Client: The target is a DUF2513 domain-containing protein from Pseudomonas: MVRDKNFAKSILQFVEMHDQSRGVNTDMAKLALINYPAMGDSFNYHLDLLVGGGYLRREFTADHAQSFLLLTWTGHDLLETL

The starting binder is a nanobody, numbered sequentially along its chain: QVQLVESGGGLVQAGGSLRLSCAASGFTFSIFAMHWYRQAPGKEREWVAAIDAFGIFTHYADSVKGRFTISRDNAKNTVYLQMNSLKPEDTAVYYCNVKVSSDYTPTTEYWGQGTQVTVSA

A model of the two together, with the target as the first chain:
């Protein structure tokens, strides 16, 4: 897997634009940004990088069936530089 | 109710061009990736092209790379397929497709009725 800064930017932009009181449903972000089946691995790779770097926070439902993405302060800062 | 309506098909000579349109309604168009598929007589439906919600990332089947261009206009809720250097092998019914979900609902796949493209030698 190779980091694609433009794809990472698209994930951050989607979360910023569609943020609701509970964040953005991860599955909705996938439906917006995964437009070819092989991109699922690339999406997960970039999401893991952004969450691990502290740019997004990922919160799961109690049953772990769904998760929501929230843009952090440093995530906002990163998006402004991209 | 989700609707996808394709248009722009027709008869064209090999080497010619056509532009297909897919008008979408009944869902929030700007937040979903869009796809084009095609089905030739007696063949399985095959994927042709896809575009993400922002119009930044596009992907194409190998058989159409360099000849077809997918684009979208989120203000008009429309996705396009520009088809250049058409070949008789491109003869098919072309369909636009979307997978839609909302919070806590299953993904549902929607198809248009299709538009016929016929490329004569």

How does it sit?

Consultant: Structures and effects on binding alike are computed here, not measured. The binder meets a largely helical surface. In its CDR2, Phe54 lies against target Ser10, Gln13, Phe14, Met17 and Leu33, Phe57 rests on target Asn6 and Phe7, and Ala53 shares a backbone hydrogen bond with target Ala32. Binder His59 and the Phe57 backbone hydrogen-bond to target Asn35. In CDR1, Phe32 covers target Met28 and Leu31, while CDR3's Tyr104 reaches target Gln66. Each trial edits the best design so far, which we call the reference.

Client: How would you categorise the binder edit Asp52 to Asn?

Consultant: Affinity-reducing, by prediction. In CDR2, Asp52 only grazes target Ala32, Leu33 and Asn35, yet the variant has no reliable pose. Asn keeps the size and removes the charge, so the carboxylate may matter more than those light contacts suggest. The reference stays.

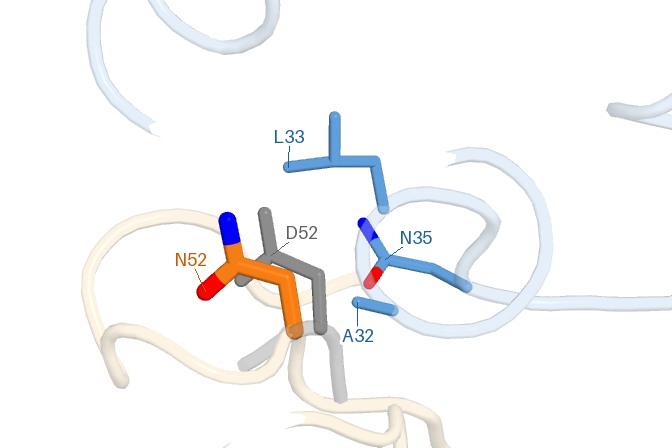
Binder Asp52 to Asn near target Ala32, Leu33 and Asn35, with old side chains gray, new ones orange and target residues blue. These views use one predicted model apiece and draw its polar contacts as dashes; only those that persist from model to model count as bonds in the text.

Client: Is Phe54 to Trp with Ser101 to Val expected to enhance or reduce affinity?

Consultant: It is expected to reduce it. Phe54 sits against the target helix carrying Phe14 and Met17, whereas Ser101, in CDR3, just brushes target Met28 and Leu31. No dependable placement emerges. Trp may be too bulky, though its effect cannot be separated from Val's. Neither is kept.

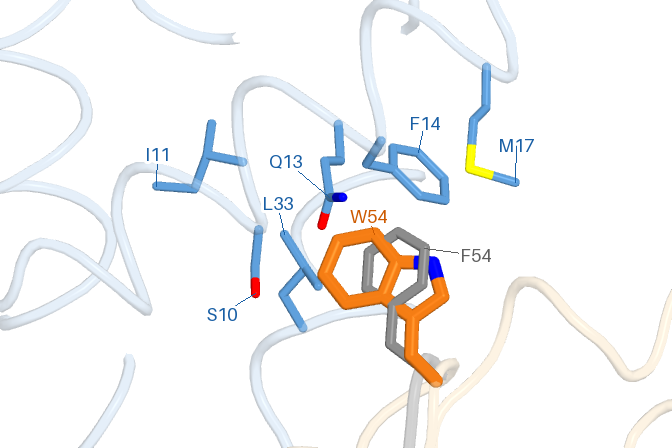
Binder Phe54 to Trp, overlaid on the reference pose, beside target Gln13, Phe14, Met17 and Leu33.

Client: Does Asp52 to Leu with Phe54 to Ile make the binder stick better?

Consultant: No, predicted binding is worse, and both are dropped. The pose is uncertain, so the new contacts are unknown. Leu removes the carboxylate again, while Ile replaces the flat ring beside target Phe14 with a chain branched near the backbone. Either could be responsible.

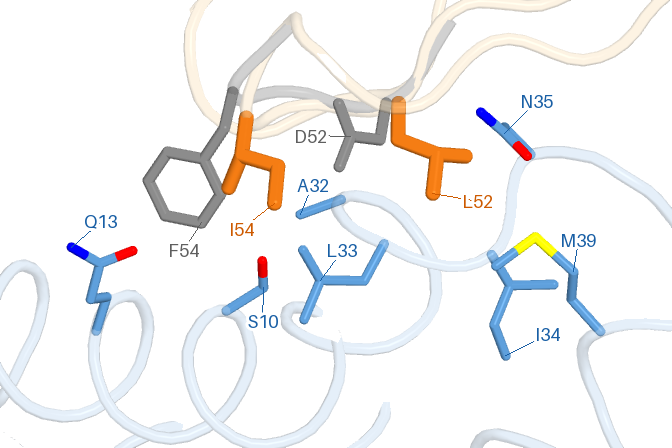
Binder Asp52 to Leu and Phe54 to Ile, overlaid on the reference pose, near target Ser10, Gln13, Leu33 and Asn35.

Client: Is binding lower or higher after Ile51 to Asn and Phe54 to Asp?

Consultant: Lower, as modelled, with no trustworthy pose. Ile51 makes only glancing contact with target Asn35. Asp54 would bring a charge to the greasy patch of target Phe14, Met17 and Leu33, a plausible cost, although Asn51 might also unsettle CDR2. The reference holds.

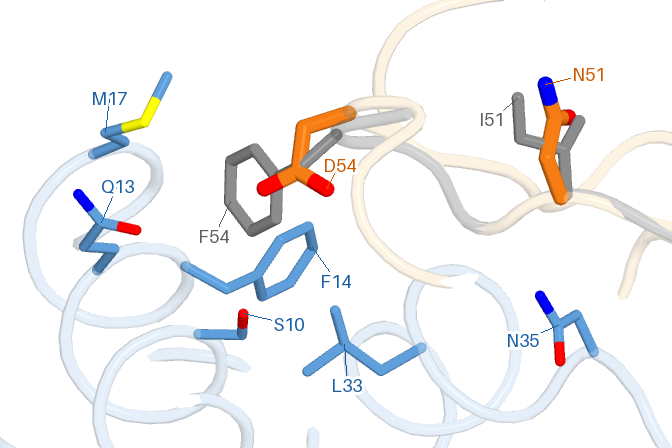
Binder Ile51 to Asn and Phe54 to Asp, overlaid on the reference pose, near target Phe14, Met17, Leu33 and Asn35.

Client: Which category fits Phe54 to Met with Phe57 to Met?

Consultant: Predicted affinity-enhancing, and this becomes the reference. Met54 retains target Gln13, Phe14 and Met17 but gives up Ser10 and Leu33. Binder Asp52 takes those over, hydrogen-bonding to the serine and lying against the leucine. Met57 keeps its predecessor's contacts and adds target Met39, while binder Ile56 settles on target Asn6. Binder Ala33 loses a backbone hydrogen bond to target Leu31. Flexible, unbranched side chains may let CDR2 seat better, but neither edit earns the credit alone.

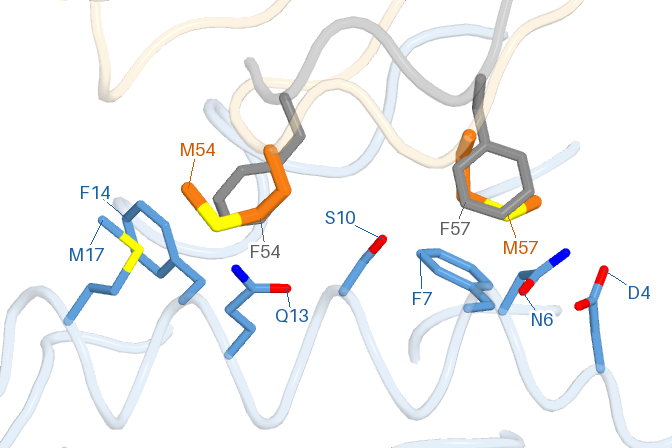
Binder Phe54 to Met and Phe57 to Met beside target Asn6, Phe7, Gln13, Phe14 and Met17.

Client: What is expected of Ile56 to Asn with Thr107 to Pro?

Consultant: Reduced affinity is expected, so neither stays. Asn56 trades Ile's packing on target Asn6, Lys9 and Ser10 for a hydrogen bond to target Gln13. In CDR3, Pro107 touches target Leu31 as Thr did. Binder Ala33 regains its backbone bond, but the Asp52 bond to target Ser10 and the Met57 contact with target Met39 disappear. The new bonds apparently do not repay those losses.

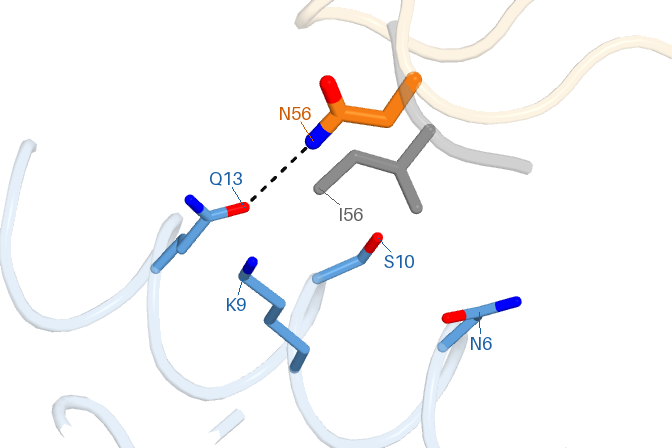
Binder Ile56 to Asn beside target Asn6, Lys9, Ser10 and Gln13.

Client: Do Ser30 to Tyr, Ile56 to Arg and Ser101 to Asn improve binding?

Consultant: No, they make predicted binding much worse, and the reference stands. Both serines lie at the fringe, with CDR1's Ser30 skimming target His18. Arg56 would put a positive charge near target Lys9, where Ile packs. Repulsion is plausible, but without a credible pose or separate variants, the cause remains open.

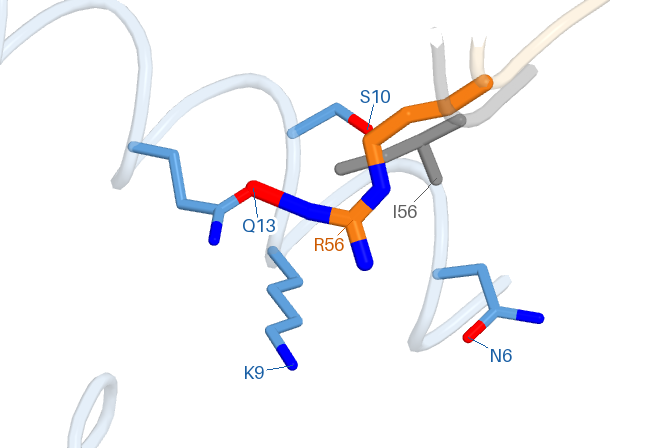
Binder Ile56 to Arg beside target Asn6, Lys9, Ser10 and Gln13.

Client: Lower or higher after Ile31 to Val, Ala33 to Ser and Tyr104 to Gly?

Consultant: Higher in the prediction, and all are carried forward. In CDR1, Val31 keeps Ile's contacts with target Phe14 and His18. Ser33 still touches target Asn35, and its hydroxyl can donate the new hydrogen bond to the target's Ala32 backbone. Gly104 gives up Tyr's contacts with target Asn25 and Gln66, and binder Phe32 and Thr107 leave target Leu31. The design advances despite lost packing, though the responsible edit is unclear.

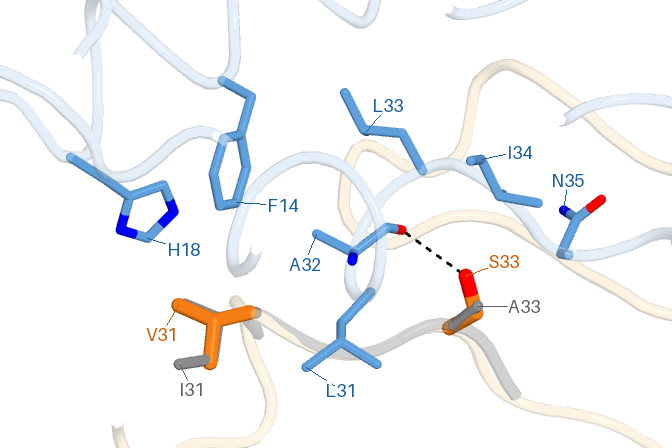
Binder Ile31 to Val and Ala33 to Ser near target Phe14, His18, Ala32 and Asn35.

Client: How would you classify Asp52 to Gly?

Consultant: Strongly affinity-reducing, as computed, so Asp stays. Gly has no side chain to hydrogen-bond with target Ser10 or rest on target Leu33, and it may loosen the loop. The pose becomes unreliable. Together with the Asn result, this suggests the carboxylate helps anchor CDR2.

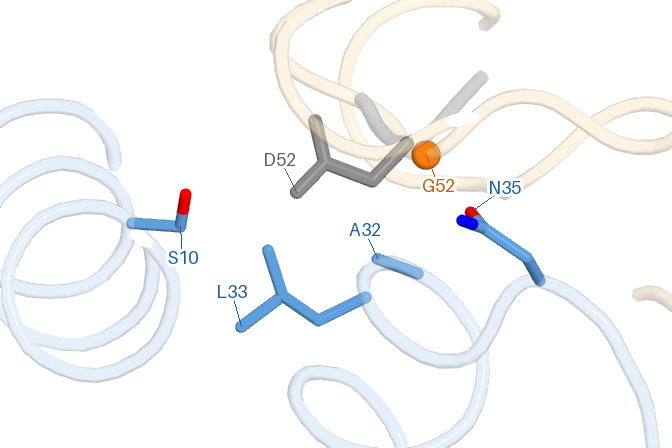
Binder Asp52 to Gly near target Ser10, Ala32, Leu33 and Asn35.

Client: Should Ser33 to Gly with Ile51 to Val enhance or reduce affinity?

Consultant: It is expected to enhance it, giving a new reference. Gly33 surrenders Ser's hydrogen bond and its contact with target Asn35, merely skimming target Ala32. Val51, like Ile, hardly meets target Asn35. Elsewhere, the binder's Ser30 backbone bonds to target His18 and binder Phe32 returns to target Leu31, while binder Val31 leaves target Phe14. The smaller residues may let CDR1 resettle.

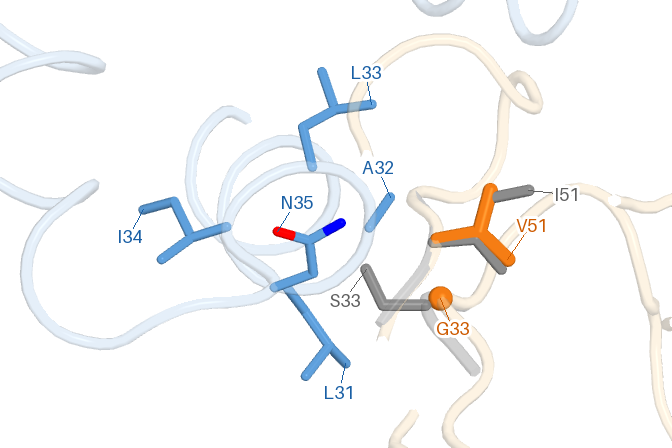
Binder Ser33 to Gly and Ile51 to Val near target Leu31, Ala32 and Asn35.

Client: Does Gly104 to Tyr make it stick better?

Consultant: No, modelled binding is worse, and Gly remains. Neither residue keeps a lasting hold on the target, so the restored ring does not recover its earlier contacts. The interface offers no explanation.

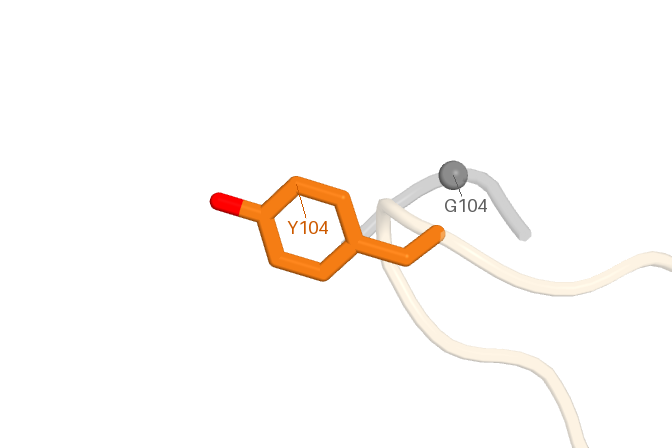
Binder Gly104 to Tyr, with the old binder overlaid on the new pose and no target residue near enough to draw.

Client: Does binding fall or rise with Phe32 to Gln and Ile56 to Phe?

Consultant: It falls sharply in the prediction, leaving no convincing pose, and both are discarded. Gln puts a polar group where Phe covers the hydrophobic target Met28 and Leu31. Phe56 may be too broad for Ile's place on target Asn6, Lys9 and Ser10. Either or both could contribute.

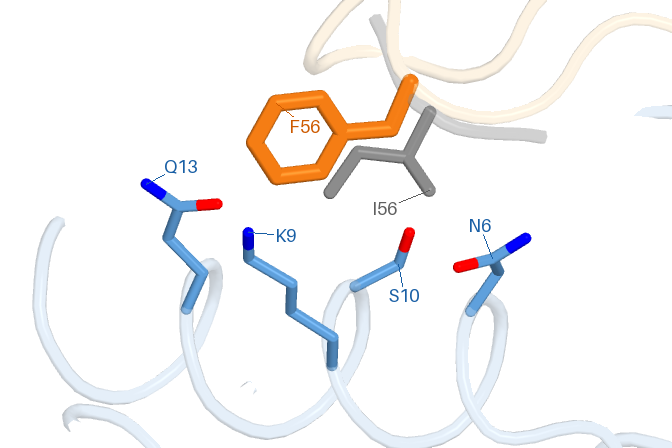
Binder Ile56 to Phe beside target Asn6, Lys9, Ser10 and Gln13.

Client: And the category for Gly104 to Ala?

Consultant: Predicted affinity-reducing, so the reference is unchanged. Like Gly, Ala makes no persistent target contact. Since both a methyl and a ring fare worse here, CDR3 may benefit from glycine's backbone freedom.

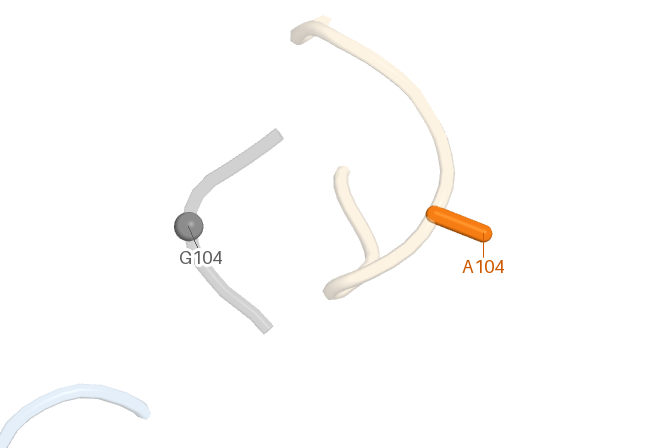
Binder Gly104 to Ala, with the old binder overlaid on the new pose and no target residue within drawing range.

Client: What effect is expected from Val31 to Leu, Ala53 to Gln and Thr58 to His?

Consultant: A large reduction in affinity is expected, and none is kept. Val31 rests on target His18, and CDR2's Thr58 scarcely reaches target Asn35. Ala53 nestles against target Phe14 and Ala32, close enough to form a backbone bond with the latter. Gln might crowd that spot, but the pose is too uncertain to assign blame.

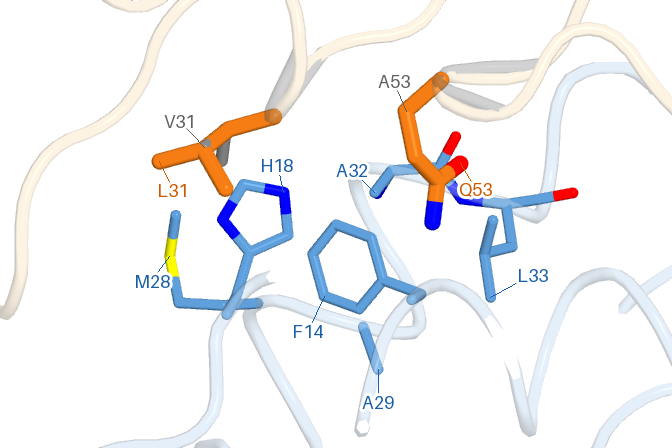
Binder Val31 to Leu and Ala53 to Gln, overlaid on the reference pose, near target Phe14, His18 and Ala32.

Client: Does Val31 to Lys help the binder stick?

Consultant: Yes, it greatly improves predicted binding and joins the reference. Lys lies against target His18 just as Val does, so the contacts do not explain the size of the gain. Its long chain may pack on the ring while the charged tip stays in water.

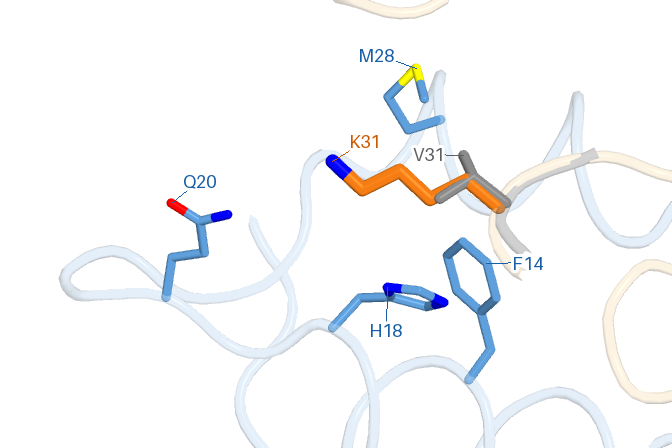
Binder Val31 to Lys near target Phe14, His18, Gln20 and Met28.

Client: Is binding lower or higher after Lys31 to Leu and Ala53 to Tyr?

Consultant: Much lower, by prediction, so the reference holds. Leu still meets target His18. Tyr53 keeps Ala's contacts and adds target His18 and Leu33, but the binder shifts. Its Gly33, His59 and Asp103 gain contacts with target Leu31, Ile34 and Asn25, respectively. Meanwhile, binder Ser30 and Asp52 lose their hydrogen bonds to target His18 and Ser10, and binder Ala50 leaves target Asn35. The ring may pry the loops out of place, though losing Lys could also be costly.

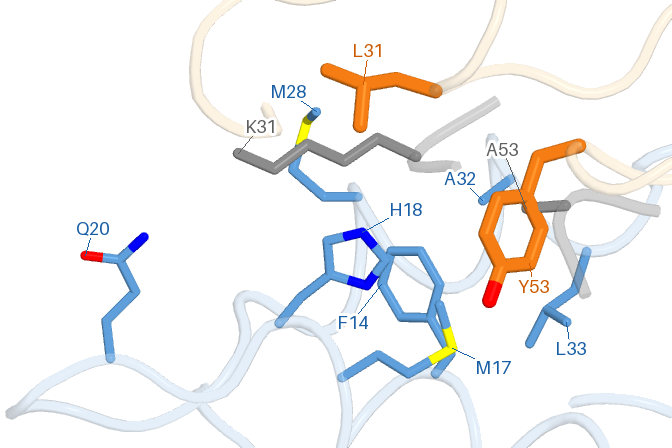
Binder Lys31 to Leu and Ala53 to Tyr near target Phe14, His18, Ala32 and Leu33.

Client: Which design is best overall, and what does this target want?

Consultant: The best carries Lys31, Gly33, Val51, Met54, Met57 and Gly104. It has a confident modelled interface and is predicted to bind far better than the start: QVQLVESGGGLVQAGGSLRLSCAASGFTFSKFGMHWYRQAPGKEREWVAAVDAMGIMTHYADSVKGRFTISRDNAKNTVYLQMNSLKPEDTAVYYCNVKVSSDGTPTTEYWGQGTQVTVSA

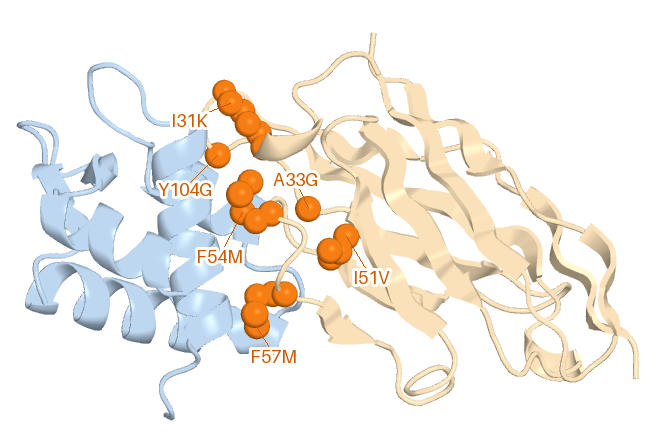
The whole final complex, with the target pale blue, the binder pale orange and side chains that differ from the start as orange spheres.

Consultant: The predictions favor an interface carried by CDR2. That means Asp52 bonding to target Ser10, a small Ala53 against target Phe14 and Ala32, and Ile56 on target Asn6, Lys9 and Ser10. Flexible, hydrophobic methionines at binder positions 54 and 57 are favored as a pair, covering target Phe14 and Met17, and Phe7 and Met39, respectively. Binder His59 and the Met57 backbone hold target Asn35 through hydrogen bonds.

In CDR1, they favor Ser30 and Lys31 at target His18, aromatic Phe32 over target Met28 and Leu31, and Gly33, which arrives together with Val51. CDR3 does best with Gly104, although it makes no steady contact.

The clearest things to avoid are replacing binder Asp52 or Gly104. Evidence from combined edits also weighs against bulk at binder position 53, a polar residue at 32, Trp, Ile or Asp at 54, and Asn, Arg or Phe at 56.